# Antibody Fv mutations at the surface of an SMI1/KNR4 family protein

The surface covered by the binder on its target, an SMI1/KNR4 family protein from Gammaproteobacteria, spanned helices, strands and loops, with aromatic and aliphatic side chains set among acidic ones. All structures and binding effects were computed rather than measured, and may be mistaken.

Target: MLSQKVKQYLTNQGWWFDDASEDYKSALSKLGINQSSEMYEFYVHAEDGPTFYSRKKEIYQLGWFILNSDYELDLKRTHNSLGLSEEYIPLDSFEGEYGFFYNKETGEVAELSLGDKLEAFKAGNSQPRWKNYNAFIEWFFEL

Starting Fv: VH: QITLKESGPTLVKPTQTLTLTCTVSGFPLSKAIIHWIRQPPGKALEWLGVINVLGKQKYNAAFMSRLTITKDNSKNQVVLTMNNMDPVDTATYYCARLKFSPLDEAYWGQGTLVTVSS VL: DIQMTQSPSSLSASVGDRVTITCKASQDIRKKLAWYQQKPGKAPKLLIYDASNRDTGVPDRFSGSGYGTDFTFTISSLQPEDIATYFCQQPFRAPFTFGQGTKLEIK

Here is the predicted structure of the unmutated complex.
Amino acid sequence: MLSQKVKQYLTNQGWWFDDASEDYKSALSKLGINQSSEMYEFYVHAEDGPTFYSRKKEIYQLGWFILNSDYELDLKRTHNSLGLSEEYIPLDSFEGEYGFFYNKETGEVAELSLGDKLEAFKAGNSQPRWKNYNAFIEWFFEL
Amino acid sequence: QITLKESGPTLVKPTQTLTLTCTVSGFPLSKAIIHWIRQPPGKALEWLGVINVLGKQKYNAAFMSRLTITKDNSKNQVVLTMNNMDPVDTATYYCARLKFSPLDEAYWGQGTLVTVSS
Amino acid sequence: DIQMTQSPSSLSASVGDRVTITCKASQDIRKKLAWYQQKPGKAPKLLIYDASNRDTGVPDRFSGSGYGTDFTFTISSLQPEDIATYFCQQPFRAPFTFGQGTKLEIK
């Protein structure tokens, strides 16, 4: 369940919509996102244009980018160029060779940058920074 | 080798329906997002609408009562239909892919001028 | 709808001059602003995306800056082939709107 802190913040911003987007449901299902996950709940109900902005960082409104950008290029970079396994999906554009990655099997979120941090992660020498999407998105919005 | 090419009539009478076809090559249309944009002579570009990877449309509210965008992935074609044409609809019509992320690439067709006159 | 307002509407400059064009969005669009060049009889060509990033193959003399509502496009040393109309575009929210353009001429 998406955390009440997050829902309240999004409501206060005017970014929460009680009726879930059917198009964004289809987009997330196409990507294999668990319909019961807190991550799914966030992306089908929350929107502030194509991206969310906090901490001087942008993350995708993932449903929007799956439907309205060439998001398969983001996936190809994640799996082929960065060498992350297929369960990882990017949550942003990897601008500045830095970004956030969601594990659709575990619900964990990793913070990675090109170079030593990425290589340590791939070698099993570091762990995802957030245990679930609630932890990540509460951090992102400074809640 | 990515190309988009607009085709259709160059002259349309007032009240008639315009049908333009965007034929694409060099990429699978089923994974692409195609926009229609027009430019009246000497004026600003106007975004008309888009059809996304699911075949769902979003239209500019100013045109949505007259506008239909459809696609046929097997033919690599996106079709614009605009009803009840008026002389003010005289413009060059473009189909395009637009850039929304650093990895997207922008591509525009050459455009086709459509003149609406009696 | 997000309105995009450019200034100036036309501009005349000499080869080698620094040229500056501004664009104002009616709402905060963060960095989501593109600059296009359109030569007579041709389709628009993307020069700058995300306010400041040059698209592939765009010469270094073209640059952009800005965040929020106020954006600037600069040609550092005008060349004869830069005769065109330049316009901004926001890819932030549909309808994806364009500025009215700035026609650039060489004196």
């Amino acid at each position: 369940m998406l955390s009440q802190k997050v829902k309240q913040y999004l409501t206060n911003q005017g970014w929460w919509f009680d009726d879930a987007s059917e198009d964004y449901k289809s987009a997330l299902s196409k990507l294999g996102i668990n319909q019961s996950s807190e991550m799914y709940e966030f992306y089908v109900h929350a929107e502030d244009g194509p991206t969310f902005y906090s901490r001087k960082k942008e993350i995708y409104q993932l449903g929007w980018f799956i439907l309205n950008s060439d998001y398969e290029l983001d996936l190809k970079r994640t799996h082929n160029s960065l060498g992350l396994s297929e369960e990882y999906i990017p949550l942003d554009s990897f601008e500045g060779e830095y970004g956030f990655f969601y594990n659709k099997e575990t619900g964990e979120v990793a913070e990675l940058s090109l170079g030593d941090k990425l290589e340590a992660f791939k070698a099993g020498n570091s762990q995802p920074r957030w245990k679930n999407y609630n932890a990540f998105i509460e951090w992102f919005f400074e809640l | 080798q990515i190309t988009l090419k607009e085709s259709g009539p160059t002259l349309v009478k007032p009240t008639q329906t315009l049908t333009l076809t965007c034929t694409v090559s060099g990429f699978p249309l089923s994974k692409a997002i195609i926009h229609w944009i027009r430019q009246p002579p000497g004026k600003a570009l106007e975004w008309l609408g888009v059809i996304n990877v699911l075949g769902k449309q979003k239209y500019n509210a100013a045109f949505m009562s007259r506008l239909t965008i459809t696609k046929d992935n097997s033919k690599n074609q996106v079709v614009l239909t605009m009803n009840n044409m008026d002389p003010v609809d005289t413009a060059t019509y473009y189909c395009a892919r637009l850039k929304f992320s650093p990895l997207d690439e922008a591509y525009w067709g050459q455009g086709t001028l459509v003149t609406v006159s009696s | 709808d997000i309105q995009m307002t450019q200034s100036p509407s036309s501009l005349s400059a000499s080869v080698g001059d620094r040229v500056t064009i501004t664009c104002k969005a009616s709402q905060d669009i963060r960095k989501k602003l593109a600059w296009y060049q359109q030569k007579p009889g041709k389709a628009p060509k993307l020069l700058i995306y995300d306010a400041s990033n040059r698209d592939t193959g765009v010469p270094d003399r073209f640059s952009g800056s800005g965040y929020g509502t106020d954006f600037t496009f600069t040609i550092s040393s005008l060349q004869p082939e830069d005769i065109a109309t330049y316009f901004c575009q926001q890819p932030f929210r549909a309808p994806f709107t364009f500025g009215q353009g700035t026609k650039l001429e060489i004196k």

Numbering is sequential within each chain. Binder residues are marked VH or VL, and all others belong to the target. Each mutant was compared with the parent sequence, the best design up to that point, and its mutations were kept only where stated.

## CDR-H3 and the light-chain loops

One mutant carried histidine in place of VH Asp104, which had touched Ser69 and hydrogen-bonded to the Asp70 backbone, and tyrosine in place of VL Lys31, which had paired with Glu95. With these mutations, the Fv was predicted to bind far more loosely. Histidine kept the old contacts and reached Phe65 and Asp74, while tyrosine hydrogen-bonded to Glu58. Glu95 lost its lysine and lay near VL Asp50, so repulsion may have contributed.

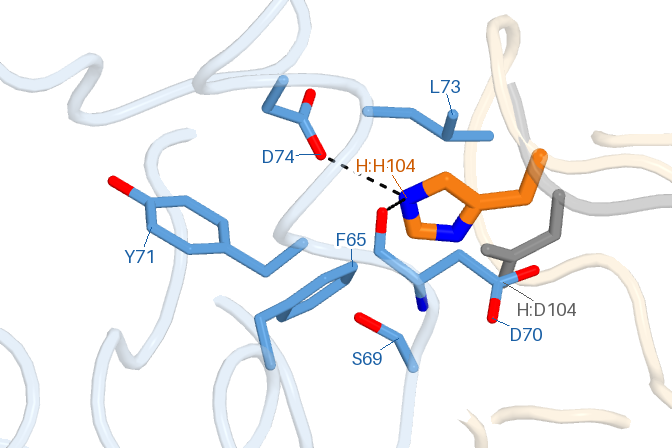
Histidine (orange) in place of VH Asp104 (gray), with target residues including Phe65, Ser69, Asp70 and Asp74 (blue). Here and below, any dashes link polar atoms that lie close in one sampled model; some don't hold up in repeat predictions, and the text doesn't count them.

Arginine was put in place of VL Phe96, which had only grazed Trp64. Predicted affinity fell sharply. No reliable complex emerged, perhaps because this position, typically part of the VH–VL junction, accommodated a charge poorly.

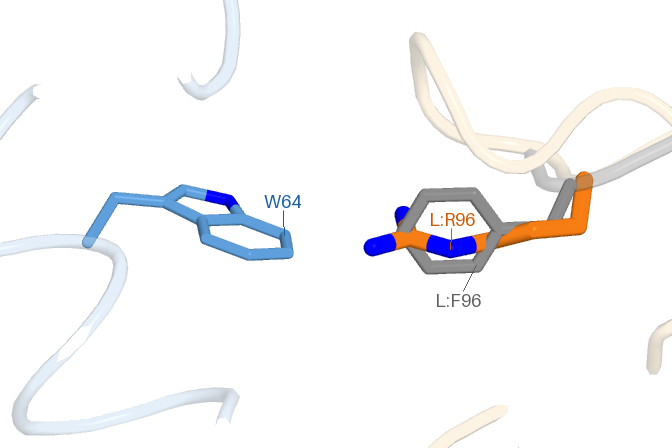
Arginine in place of VL Phe96, overlaid on the parent's pose near Trp64.

Leucine in place of VH Asp104, the contact for Ser69 and Asp70, accompanied methionine in place of VL Arg30, which had paired with Asp48 and rested against Tyr53. The mutant was expected to be far less able to bind. Its placement was uncertain, and the effects of removing the two charges could not be separated.

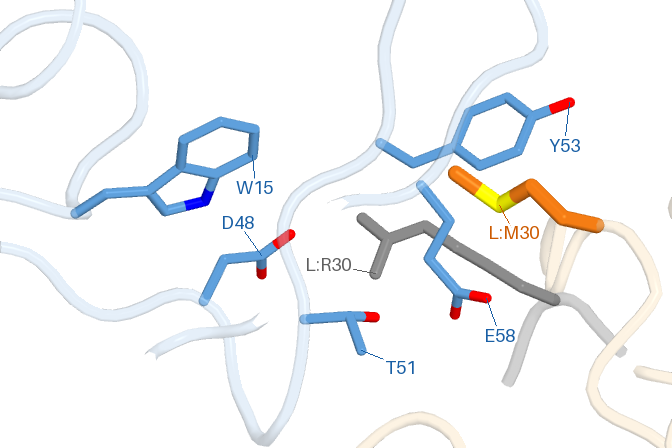
Methionine in place of VL Arg30, near Asp48, Tyr53 and Glu58.

Arginine in place of VH Phe100, which had lain against Trp64, came with isoleucine in place of VL Phe96, at that tryptophan's edge. The computed consequence was much poorer binding. No dependable pose was found; Trp64 may have preferred aromatic neighbors.

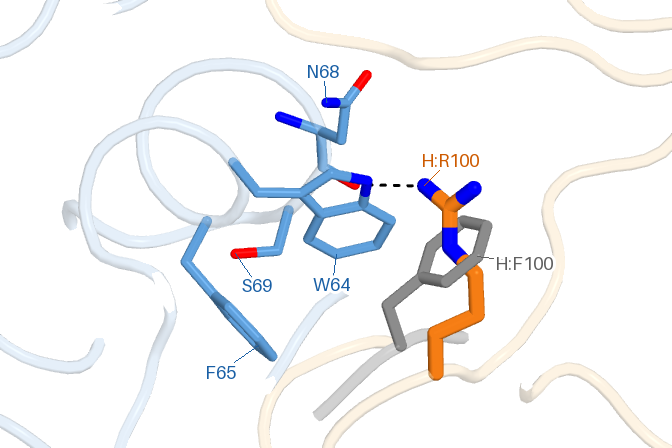
Arginine in place of VH Phe100, near Trp64 and Phe65.

## The heavy-chain loops along Leu67 to Arg77

Leucine in place of VH Ile33, which had contacted Leu67, Asn68 and Ser69, was combined with glycine in place of VH Asn52, another Leu67 contact. Once both were introduced, modelled binding was far looser. The pose was unresolved, but altered branching and a more flexible backbone could have spoiled the fit around Leu67.

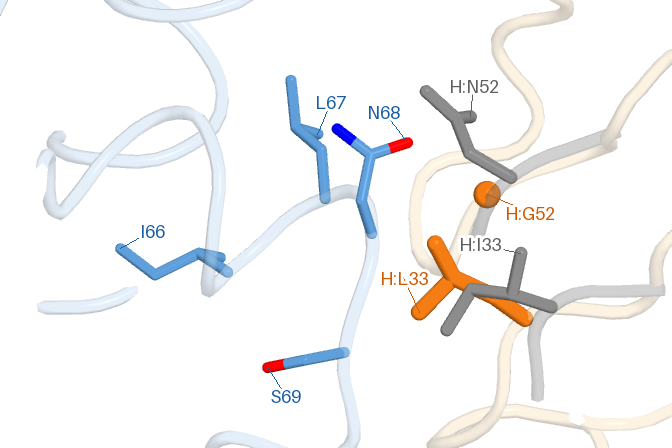
Leucine in place of VH Ile33 and glycine in place of VH Asn52, near Leu67, Asn68 and Ser69.

Another mutant had leucine in place of VH Pro102, which had met Ser93, and tyrosine in place of VH Leu103, which had nestled against Leu73, Asp74 and Arg77. Its computed affinity dropped steeply. Contacts could not be assigned, though lost rigidity or added bulk may have distorted CDR-H3.

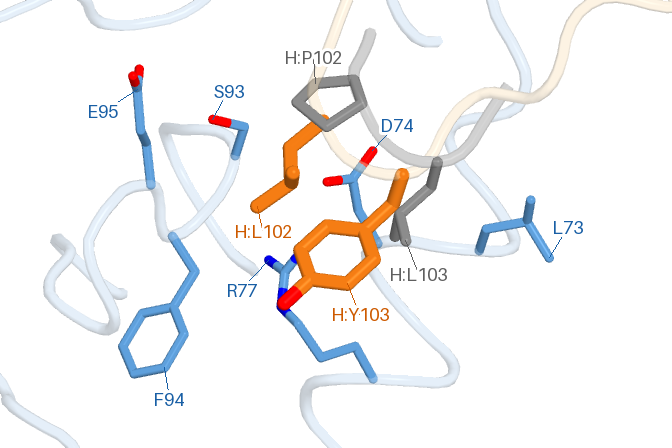
Leucine in place of VH Pro102 and tyrosine in place of VH Leu103, near Leu73, Arg77 and Ser93.

Leucine in place of VH Asn52, beside Leu67, was tested with lysine in place of VL Arg30, the partner of Asp48 and Tyr53. The pair was predicted to leave the Fv much less able to bind. Leucine merely brushed Asn68, and lysine retained Tyr53 but not Asp48. Despite some new contacts nearby, VH Lys31 lost Glu72 and VH Ile33 lost Leu67, suggesting an unfavorable shift of the heavy chain.

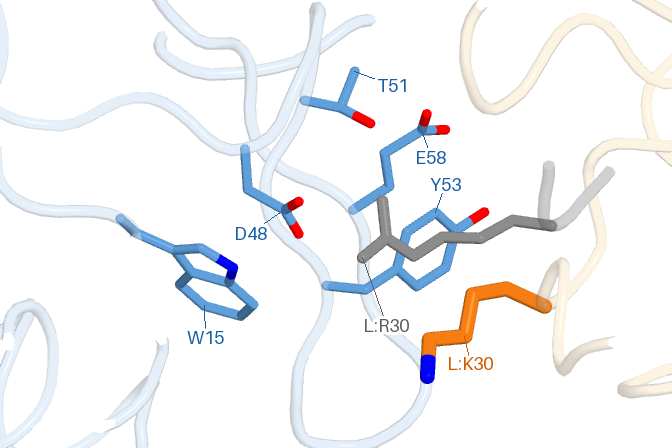
Lysine in place of VL Arg30, near Asp48 and Tyr53.

## The CDR3 loops

Leucine was put in place of VL Pro91, which had scarcely reached Pro50. The predicted consequence was improved binding, and this mutant became the parent sequence. Leucine's contact with Pro50 was equally marginal, and VH Asp104 now lay near the like-charged Asp70, so the contacts did not explain the gain.

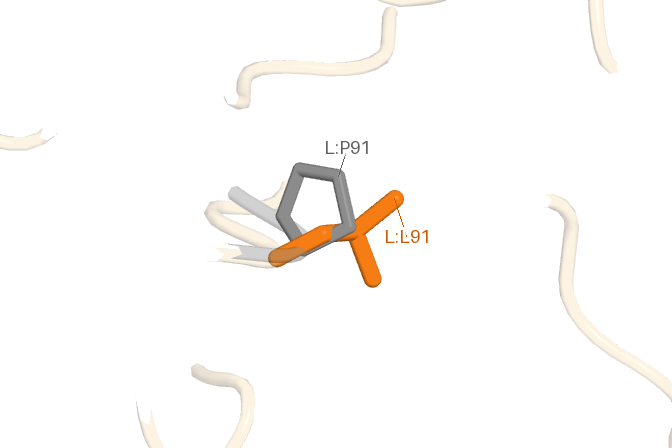
Leucine in place of VL Pro91, with no target residue close enough to draw.

Lysine was put in place of VH Leu103, the neighbor of Leu73, Asp74 and Arg77. With this mutation, the Fv was modelled to bind far more loosely. Lysine formed a salt bridge with Asp74 and hydrogen bonds to Tyr60 and Ser69, but left Arg77. These bonds probably failed to repay the cost of stripping water from a charge where leucine had fitted.

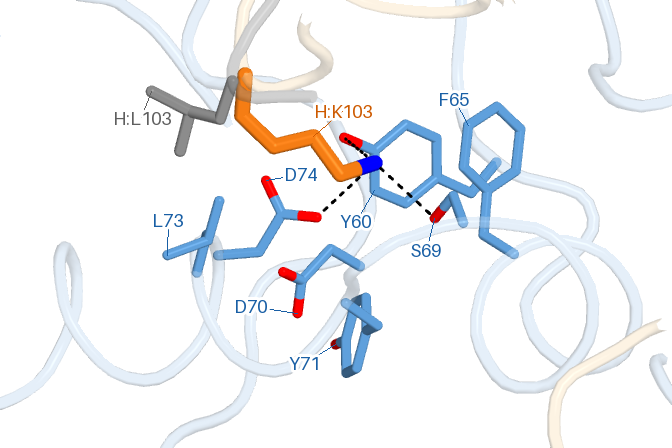
Lysine in place of VH Leu103, near Tyr60, Ser69, Leu73 and Asp74.

## CDR-H2 and CDR-L1

Lysine in place of VH Val53, which had met Leu67 through packing and a backbone hydrogen bond, accompanied tyrosine in place of VL Arg30, the contact for Asp48 and Tyr53. Predicted affinity increased, and both mutations entered the parent sequence. Lysine kept the Leu67 contacts and added hydrogen bonds to the Ile66 and Ser69 backbones, while tyrosine lay against Tyr53. Those bonds, with new heavy-chain packing at Asp23, Tyr60 and Phe65, may have outweighed the lost Asp48 salt bridge.

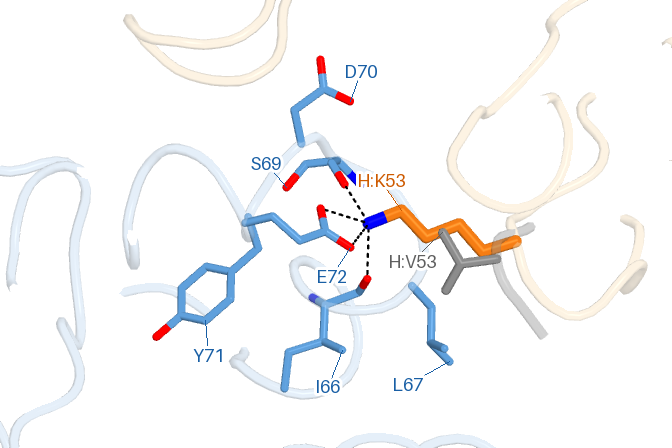
Lysine in place of VH Val53, near Ile66, Leu67, Ser69 and Glu72.

Valine in place of VH Leu54, which had touched Asp23 and Leu67, came with glutamate in place of VL Lys32, which had touched Tyr53 and paired with Glu58. This Fv was expected to be far less capable of binding. Valine reached only Leu67. Glutamate hydrogen-bonded to Tyr53 but faced Glu58, plausibly turning attraction into repulsion.

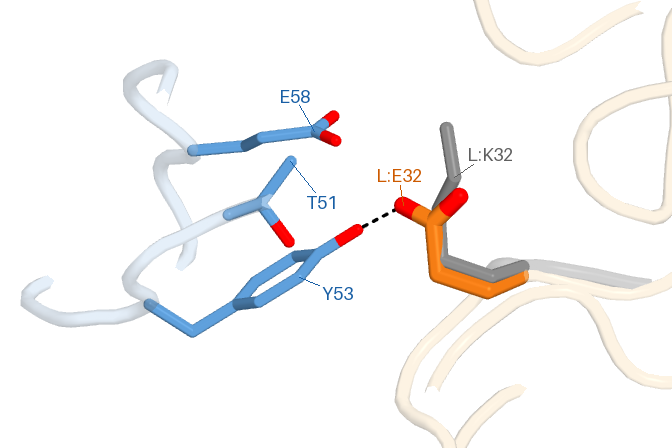
Glutamate in place of VL Lys32, near Thr51, Tyr53 and Glu58.

Asparagine in place of VH Leu54, beside Asp23 and Leu67, was paired with glutamine in place of VL Tyr30, beside Tyr53. The modelled result was weaker binding. Asparagine kept Leu67 and exchanged Asp23 for a hydrogen bond to the target's Lys30, while glutamine still met Tyr53. Both polar replacements probably offered poorer packing surfaces.

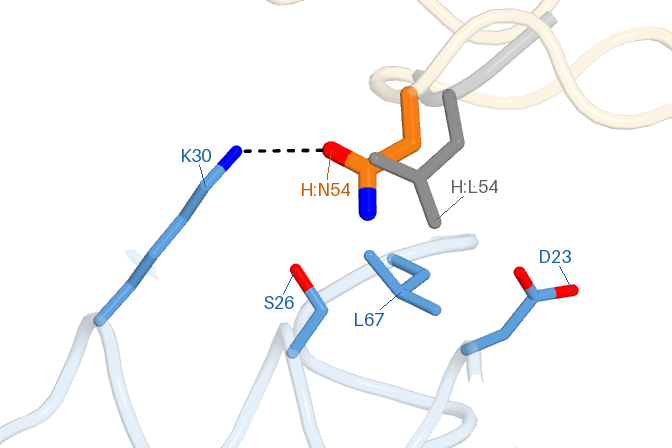
Asparagine in place of VH Leu54, near the target's Asp23, Lys30 and Leu67.

## CDR-H3 against the helices

Isoleucine in place of VH Phe100, which had covered Trp64 and Phe65, joined glutamate in place of VH Leu103, which had met Leu73, Asp74 and Arg77. With both present, predicted binding was far looser. Isoleucine retained both aromatic partners. Glutamate paired with Arg77 but sat close to Asp74, again suggesting that charge suited this site poorly, although neither mutation was tested alone.

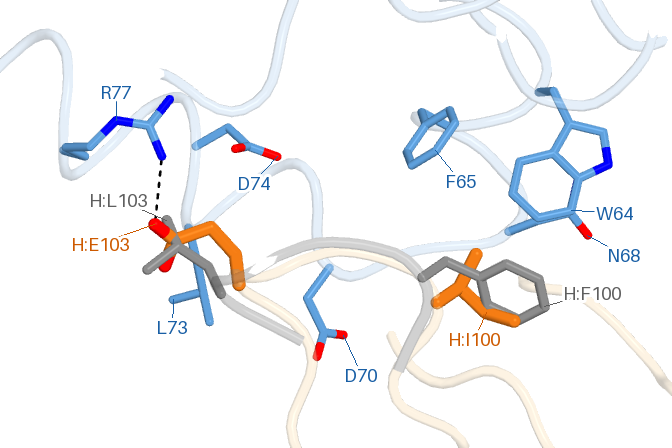
Isoleucine in place of VH Phe100 and glutamate in place of VH Leu103, near Trp64, Phe65, Asp74 and Arg77.

## The Tyr53 and Leu67 patches

Phenylalanine in place of VL Lys31, by then paired with Glu58 and Glu95, accompanied lysine in place of VL Phe92, which had leaned on Tyr53. Computed affinity rose, and both mutations joined the parent sequence. Phenylalanine settled against Tyr53 and Glu58. Lysine kept Tyr53, formed a salt bridge with Asp48 and hydrogen-bonded to the Asp48 and Thr51 backbones. Together, these contacts apparently more than offset the lost salt bridges.

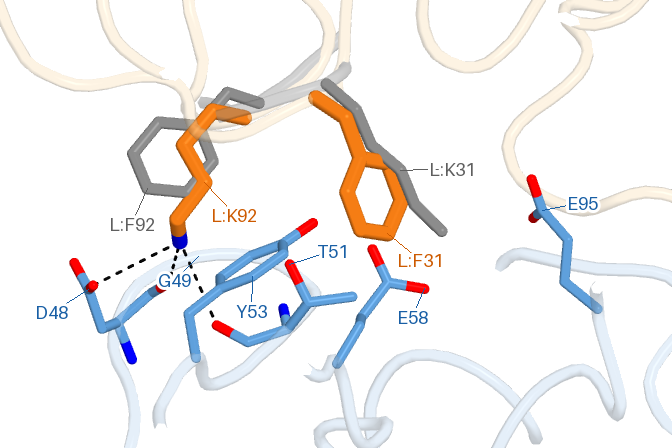
Phenylalanine in place of VL Lys31 and lysine in place of VL Phe92, near Asp48, Thr51, Tyr53 and Glu58.

Valine in place of VH Lys53, which had engaged Ile66, Leu67, Ser69 and now Glu72, came with phenylalanine in place of VL Lys92, the partner of Asp48, Thr51 and Tyr53. The mutant was predicted to be less able to bind. Only the Leu67 and Tyr53 contacts survived at these positions, implying that the lysines' polar bonds mattered, without showing which lysine mattered more.

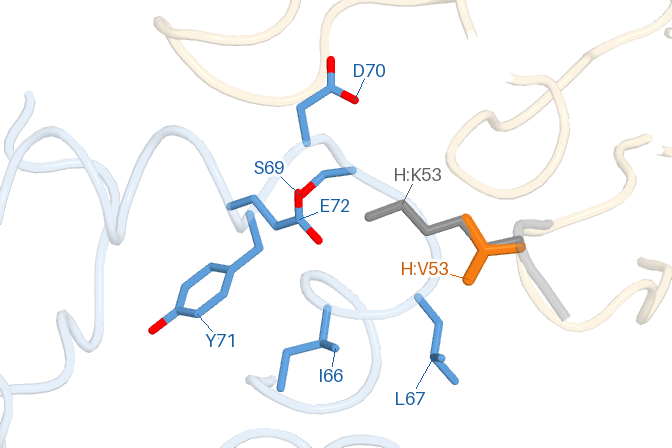
Valine in place of VH Lys53, near Ile66, Leu67, Ser69 and Glu72.

## The whole interface

The best design carried VH Lys53 with VL Tyr30, VL Phe31, VL Leu91 and VL Lys92, and was predicted to bind far better than the starting Fv.

Best design: VH: QITLKESGPTLVKPTQTLTLTCTVSGFPLSKAIIHWIRQPPGKALEWLGVINKLGKQKYNAAFMSRLTITKDNSKNQVVLTMNNMDPVDTATYYCARLKFSPLDEAYWGQGTLVTVSS VL: DIQMTQSPSSLSASVGDRVTITCKASQDIYFKLAWYQQKPGKAPKLLIYDASNRDTGVPDRFSGSGYGTDFTFTISSLQPEDIATYFCQQLKRAPFTFGQGTKLEIK

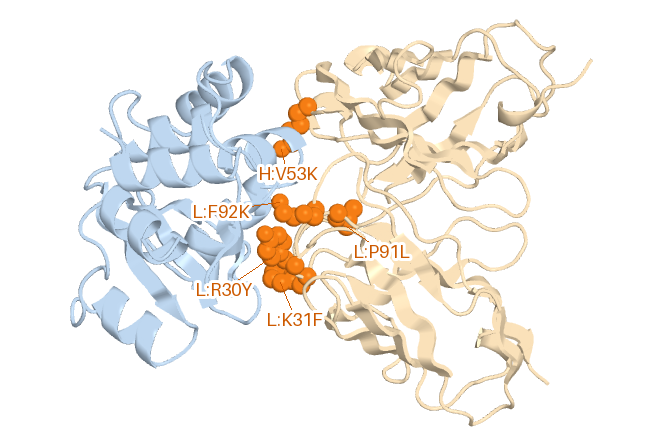
The final complex, with the target pale blue, the binder pale orange and side chains differing from the start as orange spheres.

The predictions favored nonpolar packing from the heavy chain: an aromatic ring at VH 100 against Trp64 and Phe65, leucine at VH 103 against Leu73, and leucine at VH 54 against Leu67. In the light chain they favored designs with aromatics at VL 30 and VL 31 around Tyr53, and leucine at VL 91 for reasons that remained unclear. Lysines at VH 53 and VL 92 appeared well suited because each reached both target backbone and an acidic side chain. Further salt bridges joined VH Lys56 to Asp23, VH Arg97 to Asp70, VL Lys32 to Glu58 and VL Arg93 to Asp48.

The predictions most clearly disfavored positive charge at VH 103 and VL 96, even where a salt bridge formed. Paired mutations argued, less directly, against acids facing Glu58 or Asp74 and against disturbing VH Ile33, VH Asn52, VH Pro102 or VH Asp104.